Biochemist: The target is the E3 SUMO-protein ligase PIAS1, in a fruit-fly form that may be a single domain.
Target sequence: MTNQGGVTFGFISDQHPIINDMVNSIKKMVAAHSVQKCFLVNNTFAARPDVPNIMVSLNCPVNERKIKVPCRGLACTHFLCFDAAAYLVKSLCENRWTCPLCHKWTPFHELCIDGYFLHVLQSGLLEQLDFEIKVHRNGAWSVPGREYQSISYISA
The starting binder is a nanobody, numbered straight along its chain.
Starting sequence: EVQLVESGGGLVQPGGSLRLSCAASDYTGTPLVAGWYRQAPGKGREFVAAIQRNGDAFYADSVKGRFTISRDNSKNTVYLQMNSLRAEDTAVYYCAAILSVDDDYDYWGQGTQVTVSS

A model of the two together, with the target as the first chain:
């Protein structure tokens, strides 16, 4: 079994087929990227009223690689995501299910796909070495240094 | 060497029940995750259910509410209780486990046939 098994997200590791199927189980809950992300953008910019955009990493804090399947807990209030497979492997090995970003209890059944990051990663606007984006106050995103070619709006 | 051996398959009528067992030989730890897959003739492998080392279980939507996975650590055995069986549950059922995240593959059994027919 390989990661080229052709699933919808295309980034799922095939090293462990059971891990892949656990990730597929999470995919049935994709957080709406327009409504929920608007809430997260508003909270982020409320804390920083003097900036027009923020830089957001596309790298997973667990394995320090670009996220393949963007995942978060239902209770998470941060903008950043982690990779689903990386989180599952770490959590199983350590028998500890805490979000690597906010440290909240984040068990398997409370994981969901982040619809905003999913849209970004599937946009076709990222190049191999694009590891971060700018997120603007209106919820649009762009790639630093290529804003004209990459500016994208995610509608409800 | 570690071997997974399934048992408990058979022929059953629709609405009936079966209990599958998966015993692990030469292994004394608790797998990171263990579970069940099935494959009907002419179809691909389908995930059925898995149980994590901490006891949390997860299920395919097609079996949720009808199947229950459990584990007896004193016997190194994982069970699949299958209730309210339907014709579409007919398949060879395989036990699978991850013992270490550093391995390149899961451990698999050879399968046990479940046939649901009137």
């Amino acid at each position: 079994m390989t990661n080229q098994g052709g699933v919808t997200f295309g980034f799922i590791s095939d090293q462990h087929p059971i891990i892949n199927d656990m990730v597929n189980s999470i995919k049935k809950m994709v957080a709406a990227h327009s409504v929920q992300k608007c809430f997260l953008v508003n909270n982020t910019f409320a804390a920083r009223p003097d900036v027009p955009n923020i830089m957001v990493s596309l790298n997973c804090p667990v394995n320090e690689r670009k996220i393949k399947v963007p995942c978060r807990g239902l209770a998470c209030t941060h903008f950043l995501c982690f990779d689903a497979a990386a989180y599952l492997v770490k959590s199983l090995c350590e028998n500890r299910w805490t979000c690597p970003l906010c440290h909240k209890w984040t068990p398997f059944h409370e994981l969901c796909i982040d619809g905003y990051f999913l849209h970004v990663l599937q946009s076709g606007l990222l190049e191999q070495l694009d590891f971060e984006i700018k997120v603007h106050r209106n919820g649009a995103w762009s790639v630093p240094g290529r804003e004209y070619q990459s500016i994208s709006y995610i509608s409800a | 060497e570690v071997q997974l051996v399934e048992s408990g398959g058979g022929l059953v009528q629709p609405g009936g029940s079966l209990r599958l067992s998966c015993a692990a030989s030469d292994y004394t730890g608790t797998p990171l995750v263990a579970g069940w897959y099935r494959q009907a003739p002419g179809k691909g492998r389908e995930f059925v259910a898995a149980i994590q080392r901490n006891g949390d279980a997860f299920y395919a939507d097609s079996v949720k509410g009808r199947f229950t996975i459990s584990r007896d650590n004193s016997k190194n055995t994982v069970y699949l209780q299958m209730n309210s069986l339907r014709a579409e549950d007919t398949a060879v059922y395989y036990c699978a486990a991850i013992l270490s995240v550093d391995d390149d593959y899961d451990y698999w059994g050879q399968g046990t046939q479940v046939t649901v027919s009137s």
No binder discussed here has been made or assayed; the structures and the binding effects alike are computed. Take Asn54 to Leu first. Asn54 is in CDR2, in slight contact with the target's Asn95 and Trp97. If you tried this mutation in the binder, what outcome for binding would you anticipate?

Structural biologist: A decline, and a large one, is predicted. Leu54 comes with no dependable placement on the target, so there are no new contacts to read. Swapping a polar side chain for a greasy one may not suit this spot, but such slight contacts don't explain so big a loss. The starting sequence remains the parent sequence.

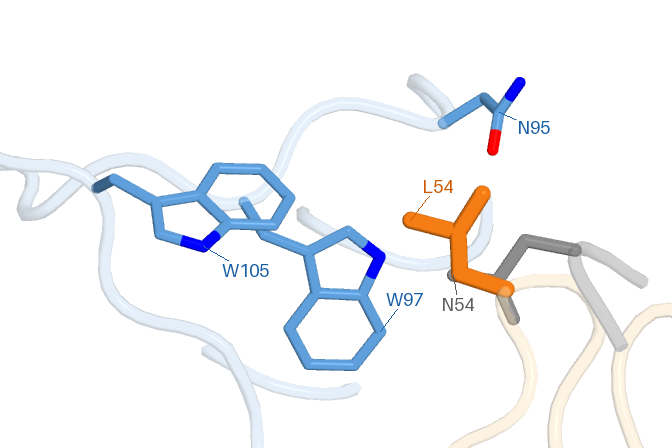
Asn54 to Leu, with the old side chain in gray, the new one in orange and the target's Asn95, Trp97 and Trp105 in blue. Here and below, any dashes link polar atoms that lie close in one sampled model; the text follows the consensus of the predictions, so the two can differ.

Biochemist: Next, Asp103 to Arg in CDR3. The backbone of Asp103 hydrogen-bonds to the target's His16. How is the thermodynamic favourability of binding affected?

Structural biologist: It is predicted to go down, by a lot. The model can't settle on a pose for this variant. The old contact runs through the backbone, so losing the side chain doesn't account for the result directly; the reversal of charge is a plausible culprit. The parent sequence is unchanged.

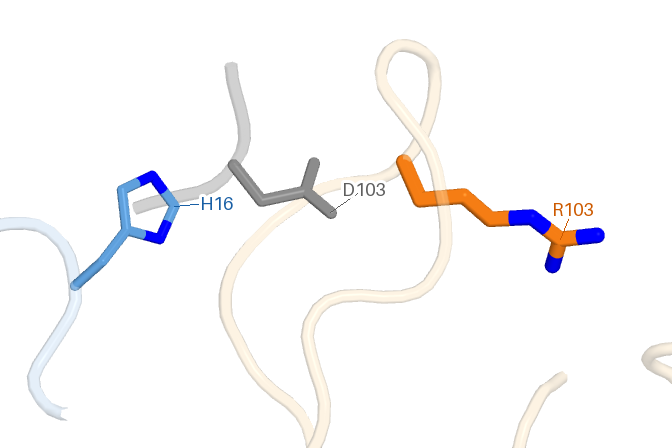
Asp103 to Arg, with the variant laid onto the earlier design's pose and the target's His16 drawn.

Biochemist: Now two mutations together: Arg53 to Lys in CDR2 and Ile98 to Phe in CDR3. Arg53 lightly meets the target's Leu92 and Cys93, while Ile98 sits against His16, Ile18 and Ile19. Should this pair be avoided?

Structural biologist: No, it is predicted to boost binding, so both mutations are carried forward in a new parent sequence. Phe98 rests on the target's Ile12, His16 and Ile19, while Lys53 has no steady contact. Elsewhere, the binder's Val33 gains Met22 and Leu92, and its Phe58 gains Asp21. The larger aromatic ring probably helps fill a nonpolar area, though the pair was never split.

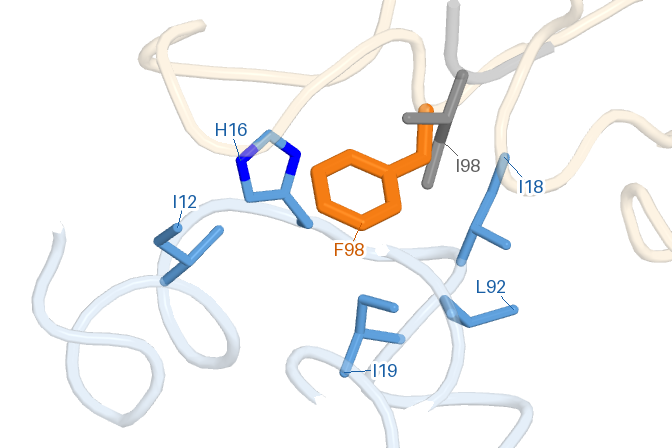
Ile98 to Phe, with the target's Ile12, His16, Ile18, Ile19 and Leu92 drawn.

Biochemist: Another pair: Phe58 to Leu in CDR2 and Asp106 to Asn in CDR3. Phe58 covers the target's Asp21, Met22 and Phe108. Asp106 touches His16, Pro17 and Ile18, and hydrogen-bonds to His16 through both backbone and side chain, and to the backbone of Ile18 through its side chain. True or false: with these mutations, the binder no longer binds the target as well as the parent sequence.

Structural biologist: True, it is predicted to bind less well, so the parent sequence stays. Leu58 reaches Met22, Ser25 and Phe108. Asn106 still touches His16 and Pro17, but its hydrogen bonds are gone. Losing the negative charge at 106 and the aromatic ring at 58 could each contribute; this variant can't say which matters more.

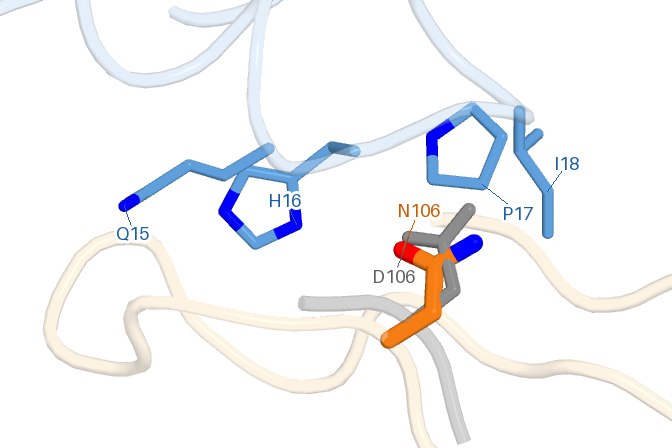
Asp106 to Asn, with the target's Gln15, His16, Pro17 and Ile18 drawn.

Biochemist: Then Phe98 to Gln with Tyr105 to Ser, both in CDR3. Phe98 lies against the target's Ile12, His16 and Ile19; Tyr105 only grazes Gln15 and His16. What happens to binding of the target when the binder carries both?

Structural biologist: Binding is predicted to deteriorate badly, and no trustworthy pose emerges. A polar glutamine is likely a poor stand-in for an aromatic ring among these largely nonpolar neighbors, but Tyr105 changed too, so the blame stays shared. The parent sequence holds.

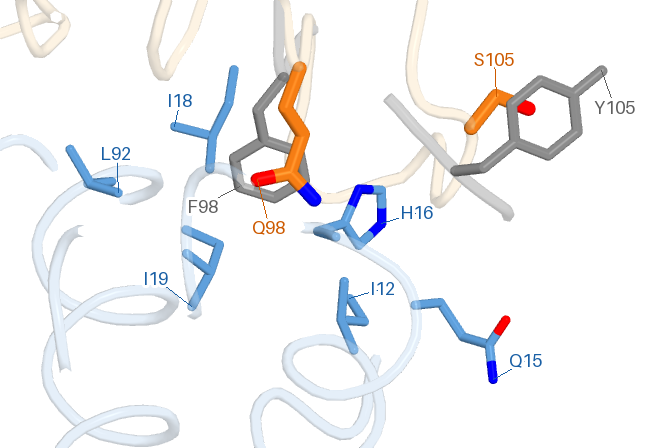
Phe98 to Gln and Tyr105 to Ser, laid onto the earlier design's pose, with the target's Ile12, Gln15, His16, Ile18, Ile19 and Leu92 drawn.

Biochemist: Asp104 to His, also in CDR3. Asp104 has faint contact with the target's Gln15 and His16. If you tried it, what outcome for binding would you anticipate?

Structural biologist: A decline is predicted, and the mutation is dropped. His104 has the same faint contacts. Around it, the binder's Tyr37 loses Ile18, Phe58 loses Asp21, and Phe98 trades Ile12 for Ile18. Removing a negative charge may matter, but the local contacts don't show why.

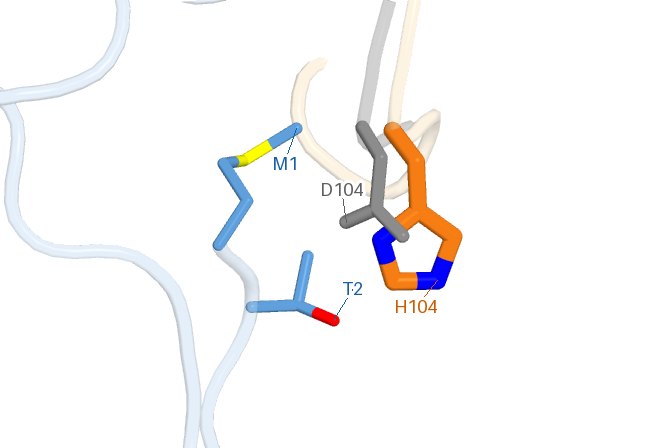
Asp104 to His, with the target's Met1 and Thr2 drawn.

Biochemist: Val101 to Pro in CDR3. Val101 nestles against the target's Phe9, Ile12 and Cys93. How does this mutation affect the thermodynamic favourability of binding?

Structural biologist: It is predicted to go up, so Pro101 joins the parent sequence. The proline touches Val89 and Cys93. It keeps the position compact and nonpolar, which seems to suit those neighbors, though the contacts alone don't explain the gain over valine.

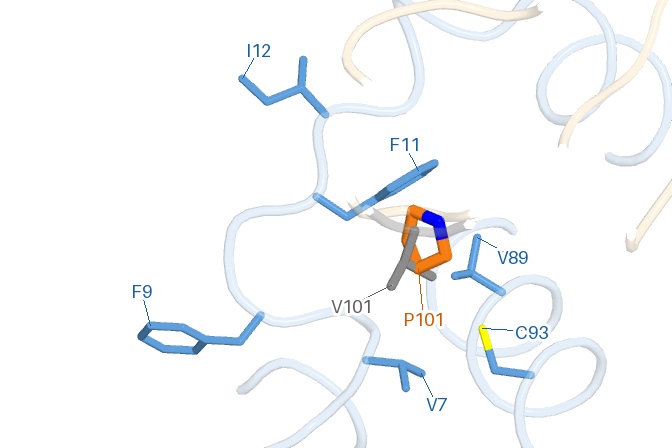
Val101 to Pro, with the target's Val7, Phe9, Phe11, Ile12, Val89 and Cys93 drawn.

Biochemist: Asn54 to Asp and Phe58 to His, both in CDR2. Asn54 lightly meets the target's Asn95 and Trp97; Phe58 covers Met22 and Phe108. Should this pair be avoided?

Structural biologist: Yes, binding is predicted to drop, and the parent sequence is kept. Asp54 retains only a light touch on Asn95, and His58 keeps Phe108 but loses Met22. Histidine is smaller and more polar than phenylalanine, which may weaken the nonpolar contact, but the two mutations aren't separated.

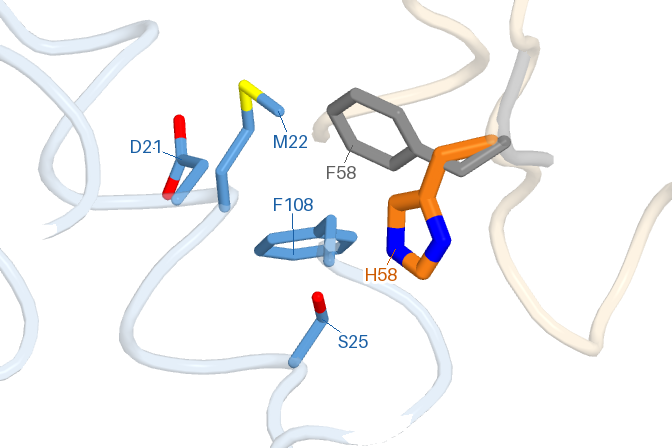
Phe58 to His, with the target's Asp21, Met22, Ser25 and Phe108 drawn.

Biochemist: Asp106 to Ser, on its own. Asp106 touches the target's His16, Pro17 and Ile18, and its side chain hydrogen-bonds to His16 and to the backbone of Ile18. True or false: with this mutation, the binder no longer binds the target as well as the parent sequence.

Structural biologist: True, it is predicted to bind far less well. Ser106 has only weak contact with His16 and Pro17, the whole pose shifts, and the backbone hydrogen bond from the binder's Asp103 to His16 disappears. Serine is probably too short, and lacks the charge, to replace aspartate here. The parent sequence doesn't change.

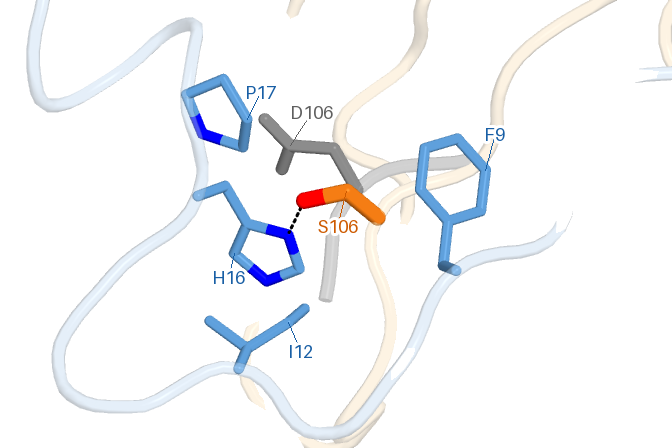
Asp106 to Ser, with the old binder laid onto the new pose and the target's Phe9, Ile12, His16 and Pro17 drawn.

Biochemist: Val33 to Ser in CDR1. Val33 fits against the target's Ile18, Met22 and Leu92. What happens to binding when the binder carries it?

Structural biologist: Binding is predicted to deteriorate sharply, with no reliable pose. All three target neighbors are nonpolar, so a small polar side chain likely gives up useful hydrophobic contact. Val33 stays.

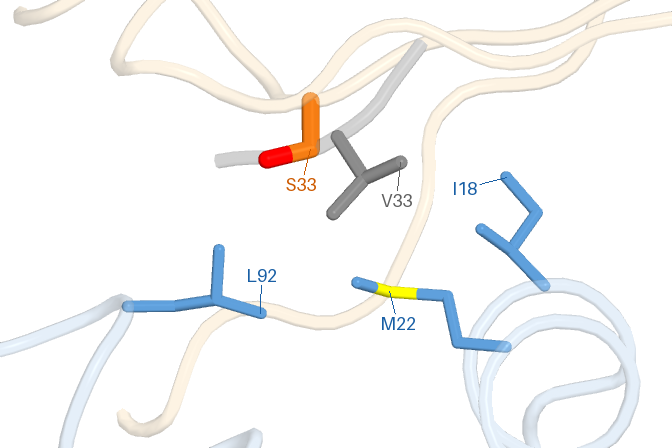
Val33 to Ser, laid onto the earlier design's pose, with the target's Ile18, Met22 and Leu92 drawn.

Biochemist: Back to Asp106, now to Leu. The aspartate's contacts with the target's His16, Pro17 and Ile18 are as before, hydrogen bonds included. What outcome would you anticipate?

Structural biologist: A steep decline is predicted, again without a pose to rely on. Leucine is of similar size but can't form the side-chain hydrogen bonds, which suggests that polarity matters here, not just bulk. Asp106 is retained.

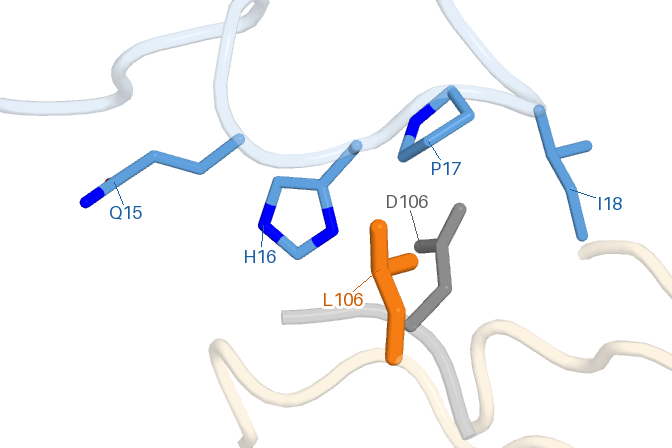
Asp106 to Leu, laid onto the earlier design's pose, with the target's Gln15, His16, Pro17 and Ile18 drawn.

Biochemist: Tyr105 to Val in CDR3. Tyr105 just reaches the target's Gln15 and His16. How is the favourability of binding affected?

Structural biologist: It is predicted to be essentially unaffected, and the parent sequence keeps its tyrosine. Val105 has the same marginal contacts, while the binder's Phe58 gains Ser25. With so little contact at stake, losing the ring seems to cost little.

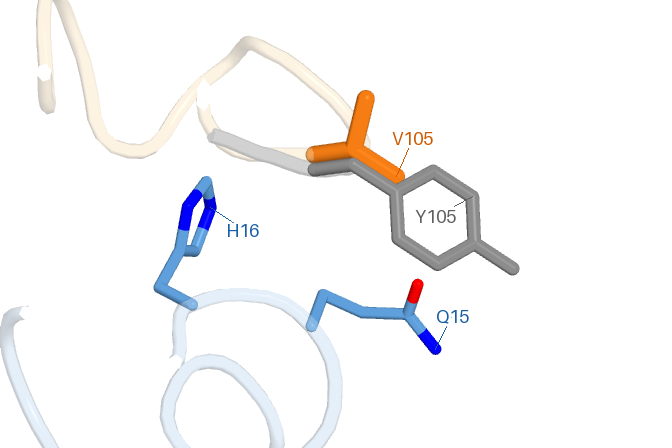
Tyr105 to Val, with the target's Gln15 and His16 drawn.

Biochemist: Pro101 to Arg in CDR3. Pro101 sits against the target's Val89 and Cys93. Should this mutation be avoided?

Structural biologist: Yes, binding is predicted to drop heavily, and no convincing pose is found. A long, charged side chain probably fits poorly beside nonpolar Val89. Pro101 remains.

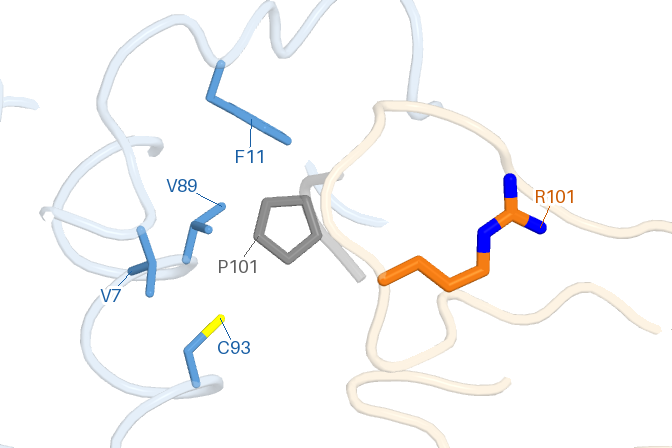
Pro101 to Arg, laid onto the earlier design's pose, with the target's Val7, Phe11, Val89 and Cys93 drawn.

Biochemist: Gln52 to Ile in CDR2. Gln52 contacts the target's Met22 and Leu92. True or false: with this mutation, the binder no longer binds the target as well as the parent sequence.

Structural biologist: False; it is predicted to bind better, so Ile52 enters the parent sequence. Ile52 contacts Met22 and Phe108, while the binder's Phe58 gains Ser25 and its Phe98 gains Leu92. A nonpolar side chain likely suits these nonpolar neighbors better than a polar amide.

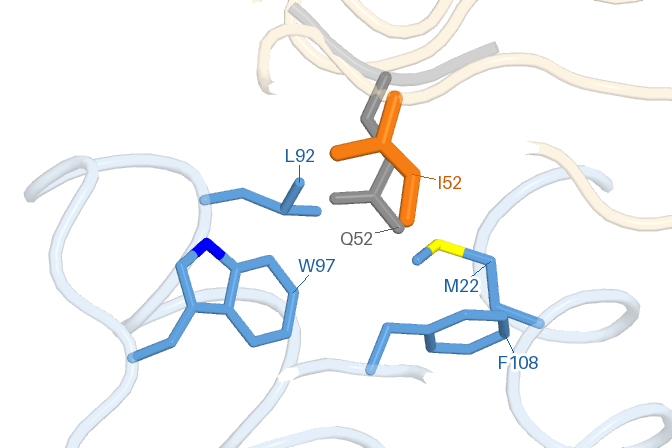
Gln52 to Ile, with the target's Met22, Leu92, Trp97 and Phe108 drawn.

Biochemist: Pro101 to Lys. The proline still touches the target's Val89 and Cys93. What happens to binding of the target?

Structural biologist: Binding is predicted to deteriorate greatly. Lys101 touches the same two residues, but the pose shifts: the binder's Tyr37 loses its hydrogen bond to the backbone of Ile18, Phe58 loses Ser25 and Phe98 loses Ile18. A positive charge is probably unwelcome here. The parent sequence keeps Pro101.

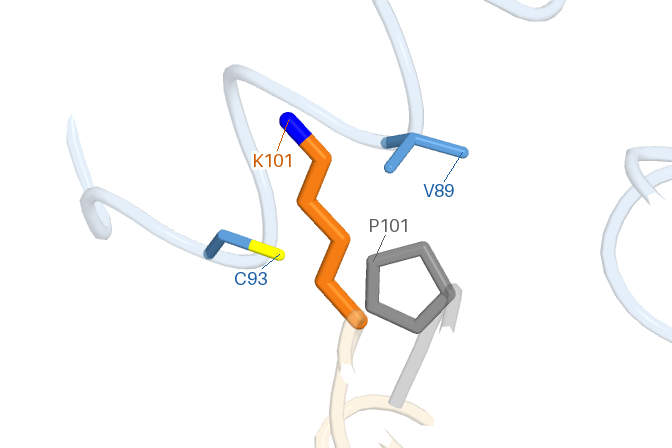
Pro101 to Lys, with the old binder laid onto the new pose and the target's Val89 and Cys93 drawn.

Biochemist: Tyr59 to Phe in CDR2. Tyr59 has no steady contact with the target. What outcome would you anticipate?

Structural biologist: Essentially no change is predicted. Phe59 makes no steady contact either, so removing one hydroxyl away from the interface plausibly matters little. Tyr59 stays in the parent sequence.

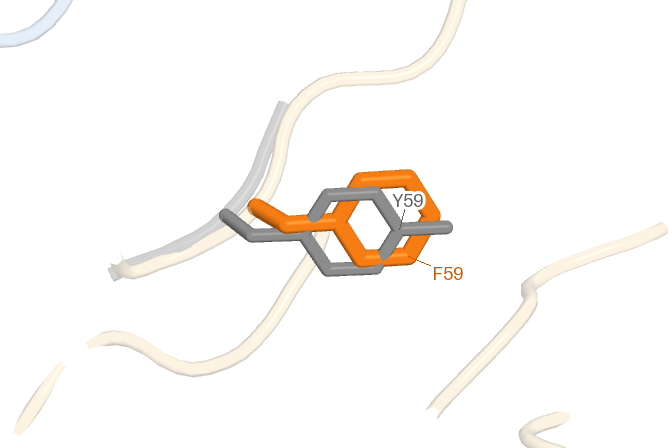
Tyr59 to Phe, with no target residue close enough to be drawn.

Biochemist: So which sequence is the best overall?

Structural biologist: The parent sequence as it now stands, with Ile52, Lys53, Phe98 and Pro101. It is predicted to bind far better than the start, though its modelled interface earns only moderate confidence.
Final sequence: EVQLVESGGGLVQPGGSLRLSCAASDYTGTPLVAGWYRQAPGKGREFVAAIIKNGDAFYADSVKGRFTISRDNSKNTVYLQMNSLRAEDTAVYYCAAFLSPDDDYDYWGQGTQVTVSS

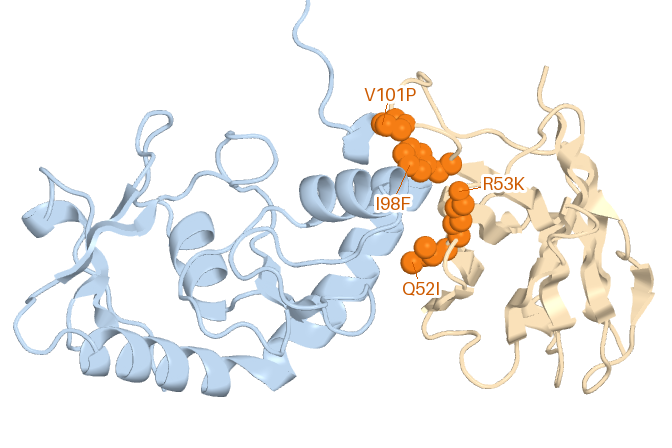
The whole final complex, with the target in pale blue, the binder in pale orange and the side chains that differ from the start as orange spheres.

Biochemist: What does this target want from a binder?

Structural biologist: The predictions favor a nonpolar surface anchored by one acidic residue. Val33, Ile52, Phe58 and Phe98 gather around the target's Ile18, Met22, Leu92 and Phe108. Serine at 33 fares badly, and isoleucine at 52 beats glutamine. An aromatic at 98 looks favorable, and phenylalanine at 58 looks worth keeping, but every change at those two positions came with another mutation.

At 101, beside Val89 and Cys93, the predictions favor compact, nonpolar proline over valine, and strongly disfavor arginine and lysine. At 106, they favor aspartate, which hydrogen-bonds to His16 and the backbone of Ile18. Serine and leucine each fail there alone; asparagine also loses ground, though alongside a change at 58.

Also best avoided are arginine at 103, histidine at 104 and leucine at 54, even though the contacts explain those losses poorly. Valine at 105 and phenylalanine at 59 look neutral, so those positions seem to offer some freedom, at least for these swaps.